The surface covered by the binder, on a bacterial GGDEF domain-containing protein, comprised an exposed β-strand edge and the neighbouring strands, loops and helix, with aromatic side chains set among charged ones. All structures and binding changes described here were computed, not measured in the laboratory.

Target sequence: MDAETGLGNYRQLNEILRREIARSLRYGNGNALAVFDVRVAGFRPTGERPDPPSPAQFVADVLLREAREADVVCRLDLTHFVVLLLEAGLDGSEQFIHRVRTAISHAPYSRNTNGSGIYARTWAGCVGWRPGLATPAVYLDAAMEALERTRAGYFTRESLFEEPVPSPNA

Starting sequence of the 65-residue minibinder: MKILIGVEEKKVEVDVVNKGEPYYFLLSKSEDMSAKGVYKQVKEYLPDFTDLSLNAIVKQVRENL

The predicted pose of the binder on its target:
């Protein structure tokens, strides 16, 4: 389990996905996988305040409140949360994502010493299960790609940069 | 390093993934937005980044102003 939030971790997610994919292949059960990217703007190191506190417990509480009891909520890493939505269609999944993103943007998860709110930013991606998503890794990759498309559509510019590799001769 | 830039009326959103680590911060357009000014703002958020990486970020910010 994730120590900060008590949510399921990556290993637990994989075990659950394996069983649910097998169930879907055999019985035709529908499901969807939603992935959330959560960020908080950094403070300047020379500023009046320390780095902002983690939004992780706040986000976990929102996800657990908005998800149904049968749904599965996991945290994968510092910025990513995943929800397996059981028996969810496309419209239900989009409504879930809207409720989560609205709840996260609506209220500060913490406050500065001067009383001003600190807010988290979110982006989400979602994919409905289909037979081609035959393993946990493939299913999660599809959901992560949907998230990347959402983020790419939000930002005005994307670029890649790699430092030059020094010549091995010398 | 993956650099995402979002430009708004009064601020620039900067999202960077470098060596697997995510960074997200806001630059103020009310401050000096010349190459030197943007470098100063970015350096304050990313003090451990190399000059090559910092200048790449500065270039992307300024090209989108």
């Amino acid at each position: 389990m994730d120590a900060e939030t008590g949510l399921g971790n990556y290993r637990q997610l994989n075990e659950i996905l394996r069983r649910e994919i097998a169930r879907s292949l055999r019985y035709g059960n529908g499901n969807a996988l939603a992935v959330f990217d959560v960020r908080v703007a950094g403070f300047r190191p020379t500023g009046e305040r320390p780095d902002p506190p983690s939004p992780a417990q706040f986000v976990a509480d929102v996800l657990l409140r908005e998800a149904r009891e049968a749904d599965v909520v996991c945290r994968l890493d510092l910025t990513h949360f995943v929800v397996l939505l059981l028996e969810a269609g496309l419209d239900g999944s989009e409504q879930f994502i809207h409720r989560v993103r609205t709840a996260i943007s609506h209220a500060p998860y913490s406050r500065n010493t001067n009383g001003s709110g600190i807010y988290a930013r979110t982006w989400a991606g979602c994919v409905g299960w289909r037979p081609g998503l035959a393993t946990p890794a493939v299913y999660l990759d599809a959901a992560m790609e949907a998230l990347e498309r959402t983020r790419a559509g939000y930002f005005t510019r994307e670029s890649l940069f790699e430092e030059p590799v020094p010549s091995p001769n010398a | 390093m993956k650099i995402l830039i979002g430009v708004e009326e009064k601020k620039v959103e900067v999202d960077v993934v470098n060596k697997g680590e995510p960074y997200y911060f806001l630059l103020s357009k009310s401050e000096d937005m010349s190459a030197k000014g943007v470098y100063k703002q970015v350096k304050e958020y990313l003090p451990d980044f190399t000059d090559l990486s910092l200048n790449a970020i500065v270039k992307q910010v300024r090209e989108n102003l």

The binder's first strand paired with target T156 to F161 through backbone hydrogen bonds. Its second strand faced target R39, R121, R151, Y154 and F155, its third met the target loop around G42, and its second helix lay over target R157 to E163. Every substitution was made in the binder, and each variant was compared with its parent, the best design up to that point.

## Variant 1: Y24T and N64I

Binder Y24, in the third strand, rested against target R39, V40, A41, R121 and W123, while N64, in the second helix, touched target R157. In our computational screen, Y24T with N64I was predicted to leave binding about unchanged, and neither was kept. T24 retained the A41 contact and a backbone hydrogen bond to target G42, and I64 still met R157. Either the ring contributed less than its contacts suggested, or the two changes offset each other.

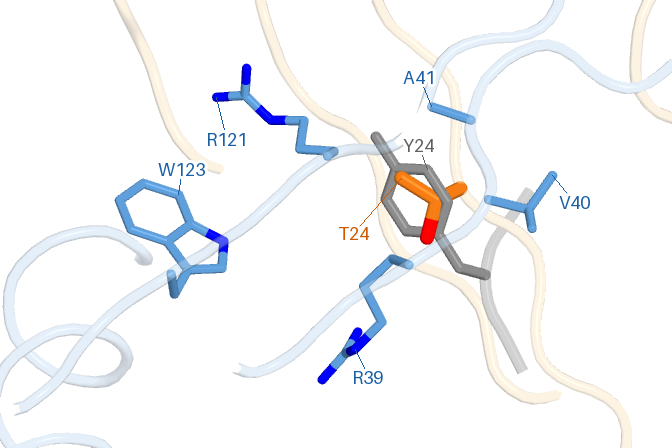
Y24T beside target R39, V40, A41, R121 and W123, with the old side chain gray, the new one orange and target residues blue. Here and below, any dashes link polar atoms that lie close in one sampled model; the text counts only contacts that most of the models share.

## Variant 2: T50S

Binder T50, in a loop, lay against target E163 and hydrogen-bonded to it. Under T50S, interaction with the target was expected to be essentially unaffected, so the parent stood. Serine kept the hydrogen bond without the packing, suggesting that threonine's methyl group added little.

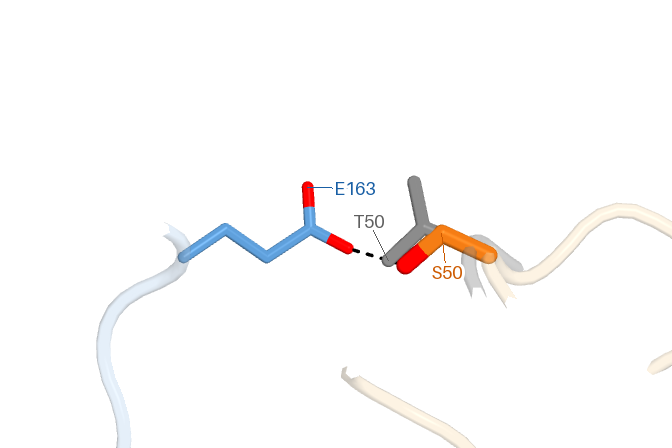
T50S beside target E163.

## Variant 3: F25Q

Binder F25, in the third strand, only grazed target A41 and G42. Compared with the parent, F25Q produced looser predicted binding and was discarded. No reliable arrangement of the complex emerged. Such marginal contacts hardly explained the loss; a hydrophobic residue here may instead have supported the binder's own fold.

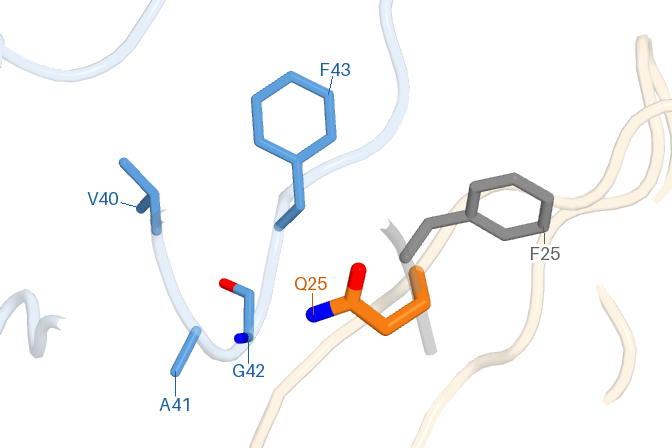
F25Q near target V40, A41, G42 and F43.

## Variant 4: K2D

Binder K2, in the first strand, formed salt bridges with target E148 and E158 and leaned on E158 and L160. The sequence containing K2D was predicted to bind more loosely and was dropped. Its placement on the target was uncertain, but putting a carboxylate near two glutamates probably turned attraction into repulsion.

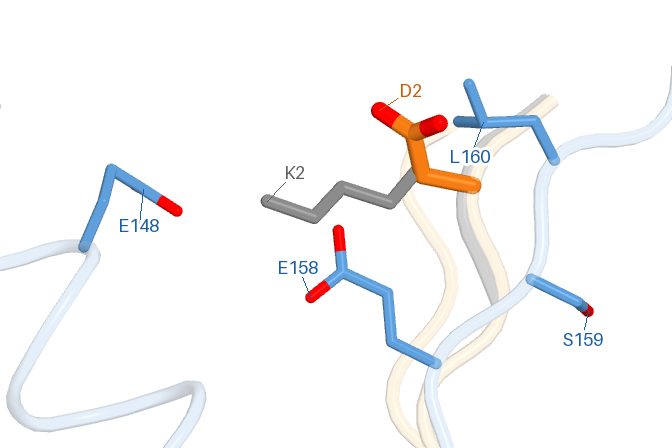
K2D, laid onto the parent's pose, with target E148, E158, S159 and L160.

## Variant 5: K2R and Y23L

Binder K2 bridged target E148 and E158, whereas Y23, in the third strand, scarcely reached target R39. Together, K2R and Y23L were predicted to strengthen binding, and this variant became the parent. R2 kept the positive charge and the E148 salt bridge. L23 settled against target R44, which gained salt bridges from binder E21 and D48. Closer engagement of R44 was a plausible cause, although neither substitution was tested alone.

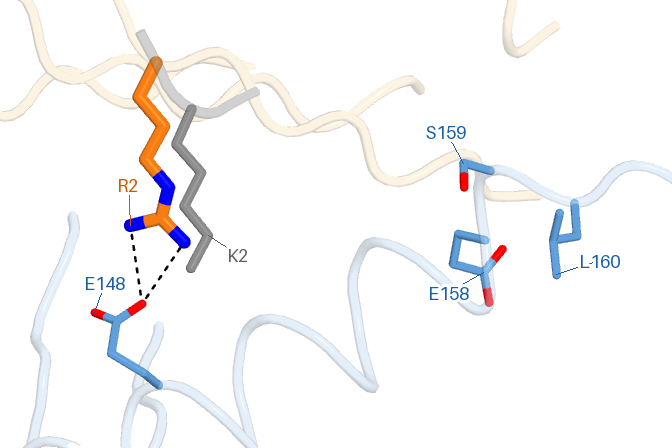
K2R with target E148, E158, S159 and L160.

## Variant 6: N18H and L23Y

Binder N18, in the second strand, had no lasting target contact, and L23 lay against target R44. Under N18H with L23Y, the interaction was computed to be disfavoured, and the parent was retained. H18 likewise found no steady partner, Y23 again only brushed target R39, and the salt bridges from binder E21 and D48 to R44 disappeared. This reversal supported a role for leucine in organizing the contacts around R44, though a cost from H18 remained possible.

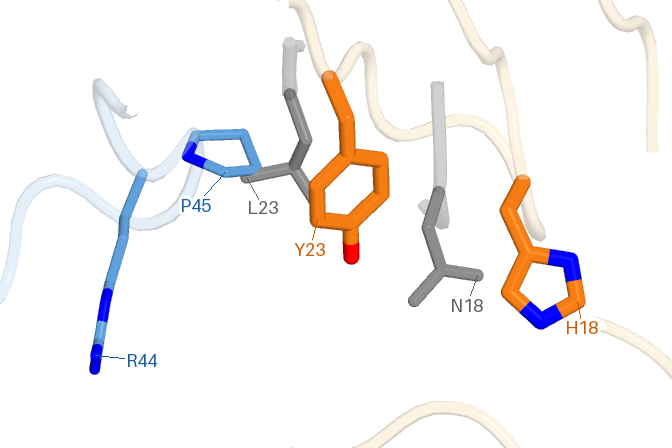
L23Y and N18H, with target R44 and P45.

## Variant 7: E13S

Binder E13, in the second strand, made a salt bridge with target R121 and both packed against and hydrogen-bonded to target Y154. Relative to the parent, E13S produced tighter modelled binding and was carried forward. S13 hydrogen-bonded to both residues. Binder E8 took over the salt bridge to R121, while binder Y24 gained a hydrogen bond to R121 and contact with target F155. The small, neutral side chain apparently let its neighbours gather around the arginine.

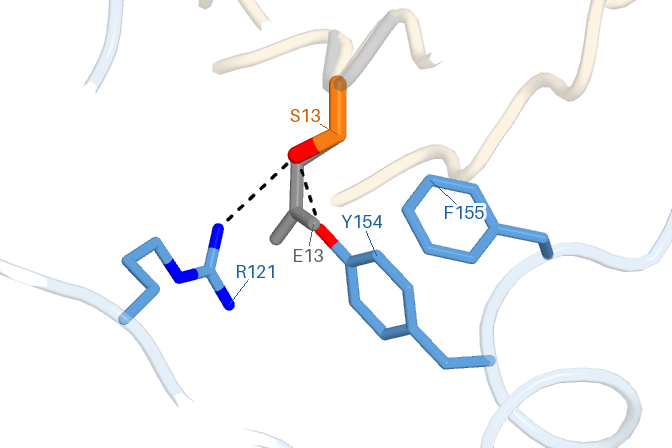
E13S with target R121, Y154 and F155, the old binder laid onto the new pose.

## Variant 8: N64S

Binder N64 now hydrogen-bonded to target R157 as well as resting on it. The sequence containing N64S was predicted to bind more tightly and became the parent. Serine itself hardly met R157, but binder E63 formed a salt bridge with it, and binder Q60 moved its hydrogen bond there from target S159. Shortening residue 64 may have freed the arginine for better partners.

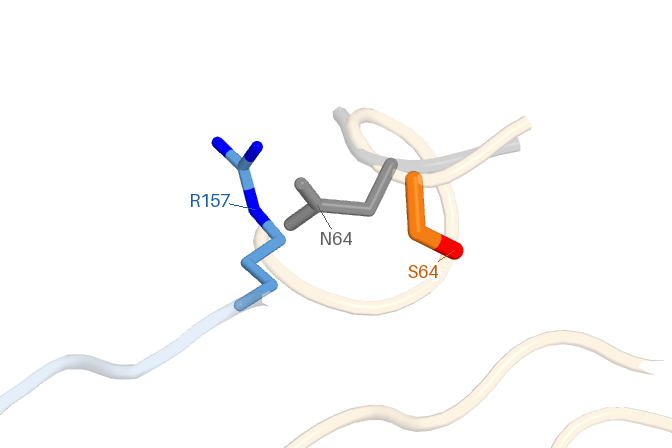
N64S beside target R157.

## Variant 9: L4A and L23Q

Binder L4, in the first strand, contacted target F155 and E158, and L23 contacted target R44. In the calculations, L4A with L23Q weakened binding, and both were set aside. A4 reached only F155, Q23 had no stable partner, and the salt bridge between binder E21 and R44 was lost. Both substitutions removed nonpolar packing, so either could have been responsible.

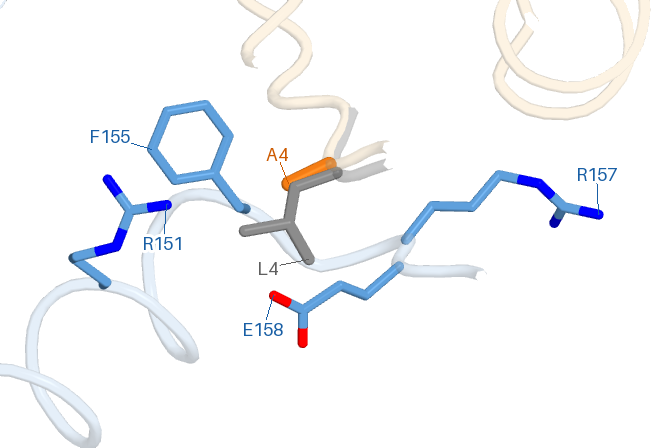
L4A with target R151, F155, R157 and E158.

## Variant 10: Q60M

Binder Q60, in the second helix, hydrogen-bonded to target R157 and lay against target S159. Under Q60M, the interaction was predicted to be roughly unaffected, and the parent stayed. Methionine stretched along target R157, E158 and S159, while binder L52 lost touch with target E163. The broader packing seemed merely to repay what was lost.

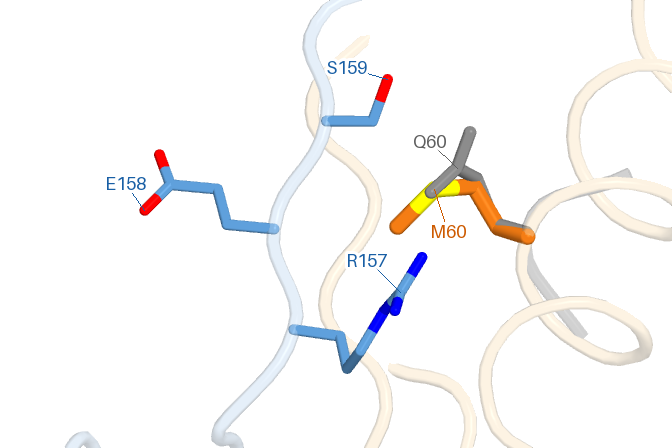
Q60M with target R157, E158 and S159.

## Variant 11: M1S

Binder M1 lay against target F161 and made backbone hydrogen bonds with F161 and E162. Compared with the parent, M1S produced looser computed binding and was not kept. Serine still paired with and touched F161, and reached target V165, but binder T50 lost its hydrogen bond to target E163 and binder I5 its packing on target R157. Methionine's longer, nonpolar side chain may have seated this end of the strand better.

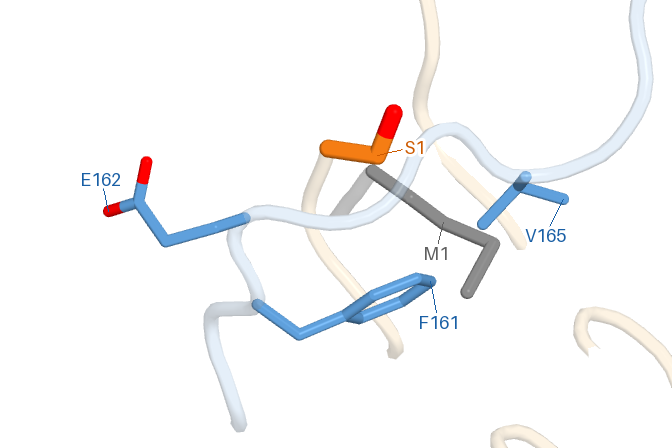
M1S with target F161, E162 and V165.

## Variant 12: I5F and S53T

Binder I5 paired through its backbone with target T156 and R157 and packed against R157; S53, in the second helix, hydrogen-bonded to target E163. The sequence containing I5F and S53T was predicted to bind far more loosely and was rejected. F5 preserved isoleucine's contacts, but T53 lost E163 and only skimmed target F161. More distant links also broke, from binder S13 to target R121 and from binder E21 to target R44. Added bulk at either position may have shifted the whole binder.

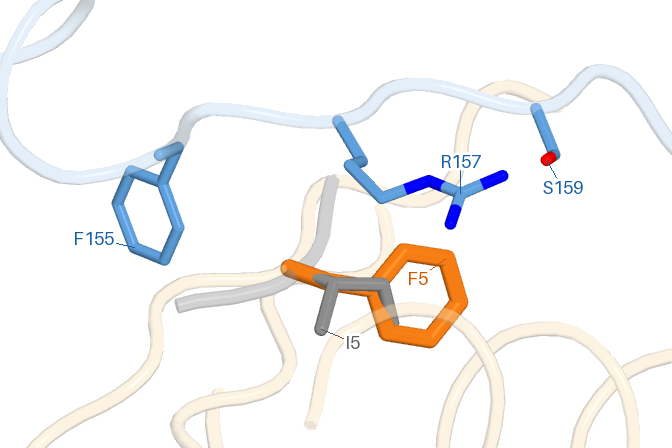
I5F with target F155, R157 and S159.

## Variant 13: E8F and Q60W

Binder E8, in a loop, formed a salt bridge with target R121 and a hydrogen bond with target Y154, while Q60 contacted target R157 and S159. The pair E8F and Q60W was predicted to weaken binding greatly, and the parent remained. The complex could not be modelled with confidence. Phenylalanine could not reproduce the polar bonds of E8, and tryptophan may have crowded the target strand, but these effects were not separated.

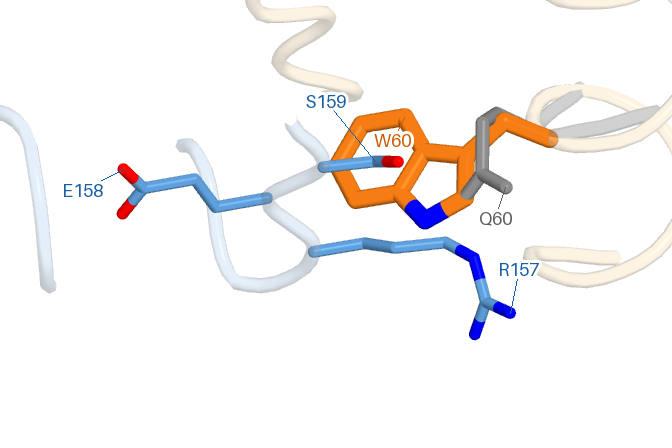
Q60W, laid onto the parent's pose, with target R157, E158 and S159.

## Variant 14: F25L and Q60M

Binder F25 lightly touched target A41 and G42, and Q60 hydrogen-bonded to target R157. Under F25L with Q60M, the interaction was predicted to be favoured, and both were carried forward. M60 again lay along target R157 to S159, L25 scarcely touched A41, and binder S13 gained contact with target F155. Since Q60M alone had been neutral in the same parent, the gain pointed to F25L, by itself or with methionine. Leucine's contacts did not explain it; it may have refined the binder's internal packing while keeping the hydrophobicity that glutamine lacked.

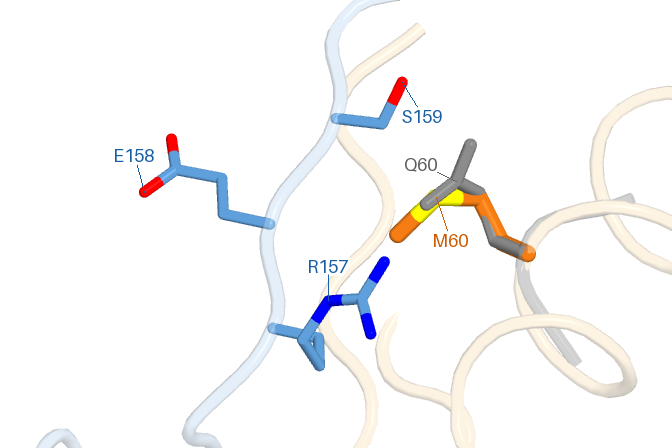
Q60M alongside target R157, E158 and S159.

## Variant 15: D15N and P22F

Binder D15, in the second strand, formed salt bridges with target R39 and R151 and touched target F155. P22, in the third, nestled against target P45, L78 and T79. Relative to the parent, D15N with P22F produced much looser predicted binding, and neither was retained. No dependable binding geometry was found. Neutralizing a charge between two arginines, or replacing a compact, rigid proline with an aromatic residue, could each have been costly.

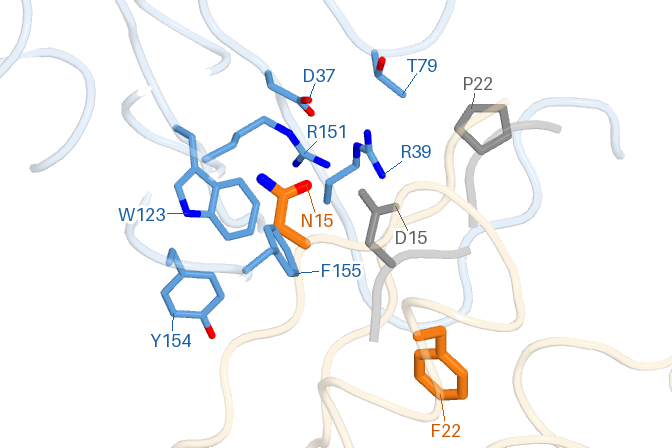
D15N and P22F, laid onto the parent's pose, with target residues including R39, T79, R151 and F155.

## Variant 16: I3V and D15E

Binder I3, in the first strand, paired through its backbone with target S159, and D15 bridged target R39 and R151. The sequence containing I3V and D15E was computed to bind more loosely and was discarded. V3 kept the pairing and E15 both salt bridges, but E15 no longer touched target F155, and binder E21 lost its bonds to target R44 and T46. Glutamate's extra length may have displaced the binder, though the smaller valine could also have contributed.

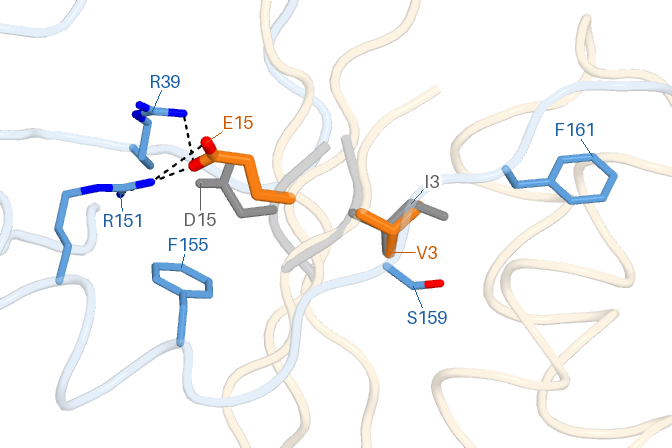
D15E and I3V with target R39, R151, F155, S159 and F161.

## Variant 17: K36S

Binder K36, in the first helix, made no persistent contact with the target. K36S was predicted to leave binding about the same and was not adopted. Serine also stayed clear of the target, consistent with a position outside the interface.

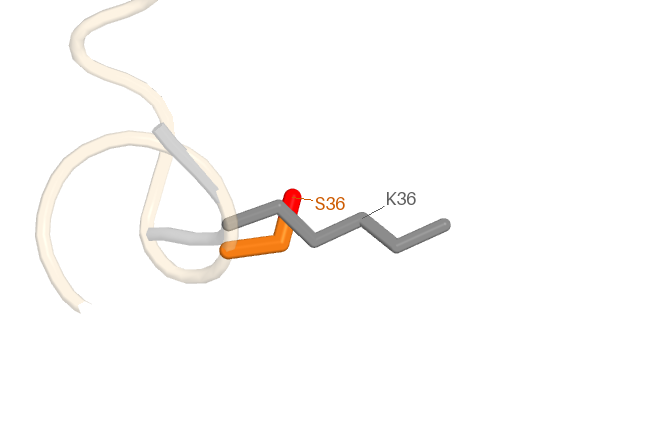
K36S, with no target residue close enough to be drawn.

## What the target favoured

The best design overall was variant 14, carrying K2R, E13S, Y23L, F25L, Q60M and N64S. Its interface was modelled with confidence, and its predicted binding was far better than that of the starting design.

Final sequence: MRILIGVEEKKVSVDVVNKGEPLYLLLSKSEDMSAKGVYKQVKEYLPDFTDLSLNAIVKMVRESL

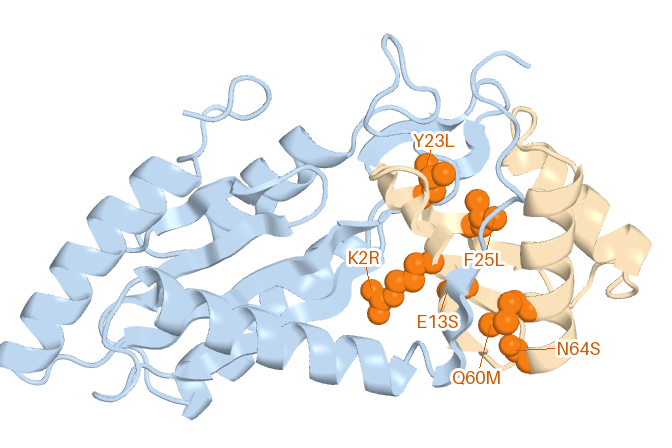
The whole final complex, with the target pale blue, the binder pale orange and side chains that differ from the start as orange spheres.

The predictions favoured a binder whose residues 1, 3 and 5 paired with the target's strand edge, with methionine at 1, a positive side chain at 2 facing target E148 and E158, and leucine at 4 against target F155. The target's arginines were met by acidic binder residues: E8 at R121, D15 at R39 and R151, E21 and D48 at R44, and E63 at R157. Serine at binder positions 13 and 64 appeared to give those pairs room. Leucine suited 23, beside target R44, and 25, at the margin, while the hydroxyls at 50 and 53 engaged target E163. Binder Y24 touched much of the surface but was not shown to be essential.

The clearest substitutions to avoid were an acid at binder position 2, glutamine at 25 and serine at 1. The largest predicted losses came from pairs that introduced an aromatic residue at 5, 22, or 8 and 60, although no single substitution was isolated as the cause. Overall, the predictions favoured complementary charges and side chains compact enough to let their neighbours reach the target.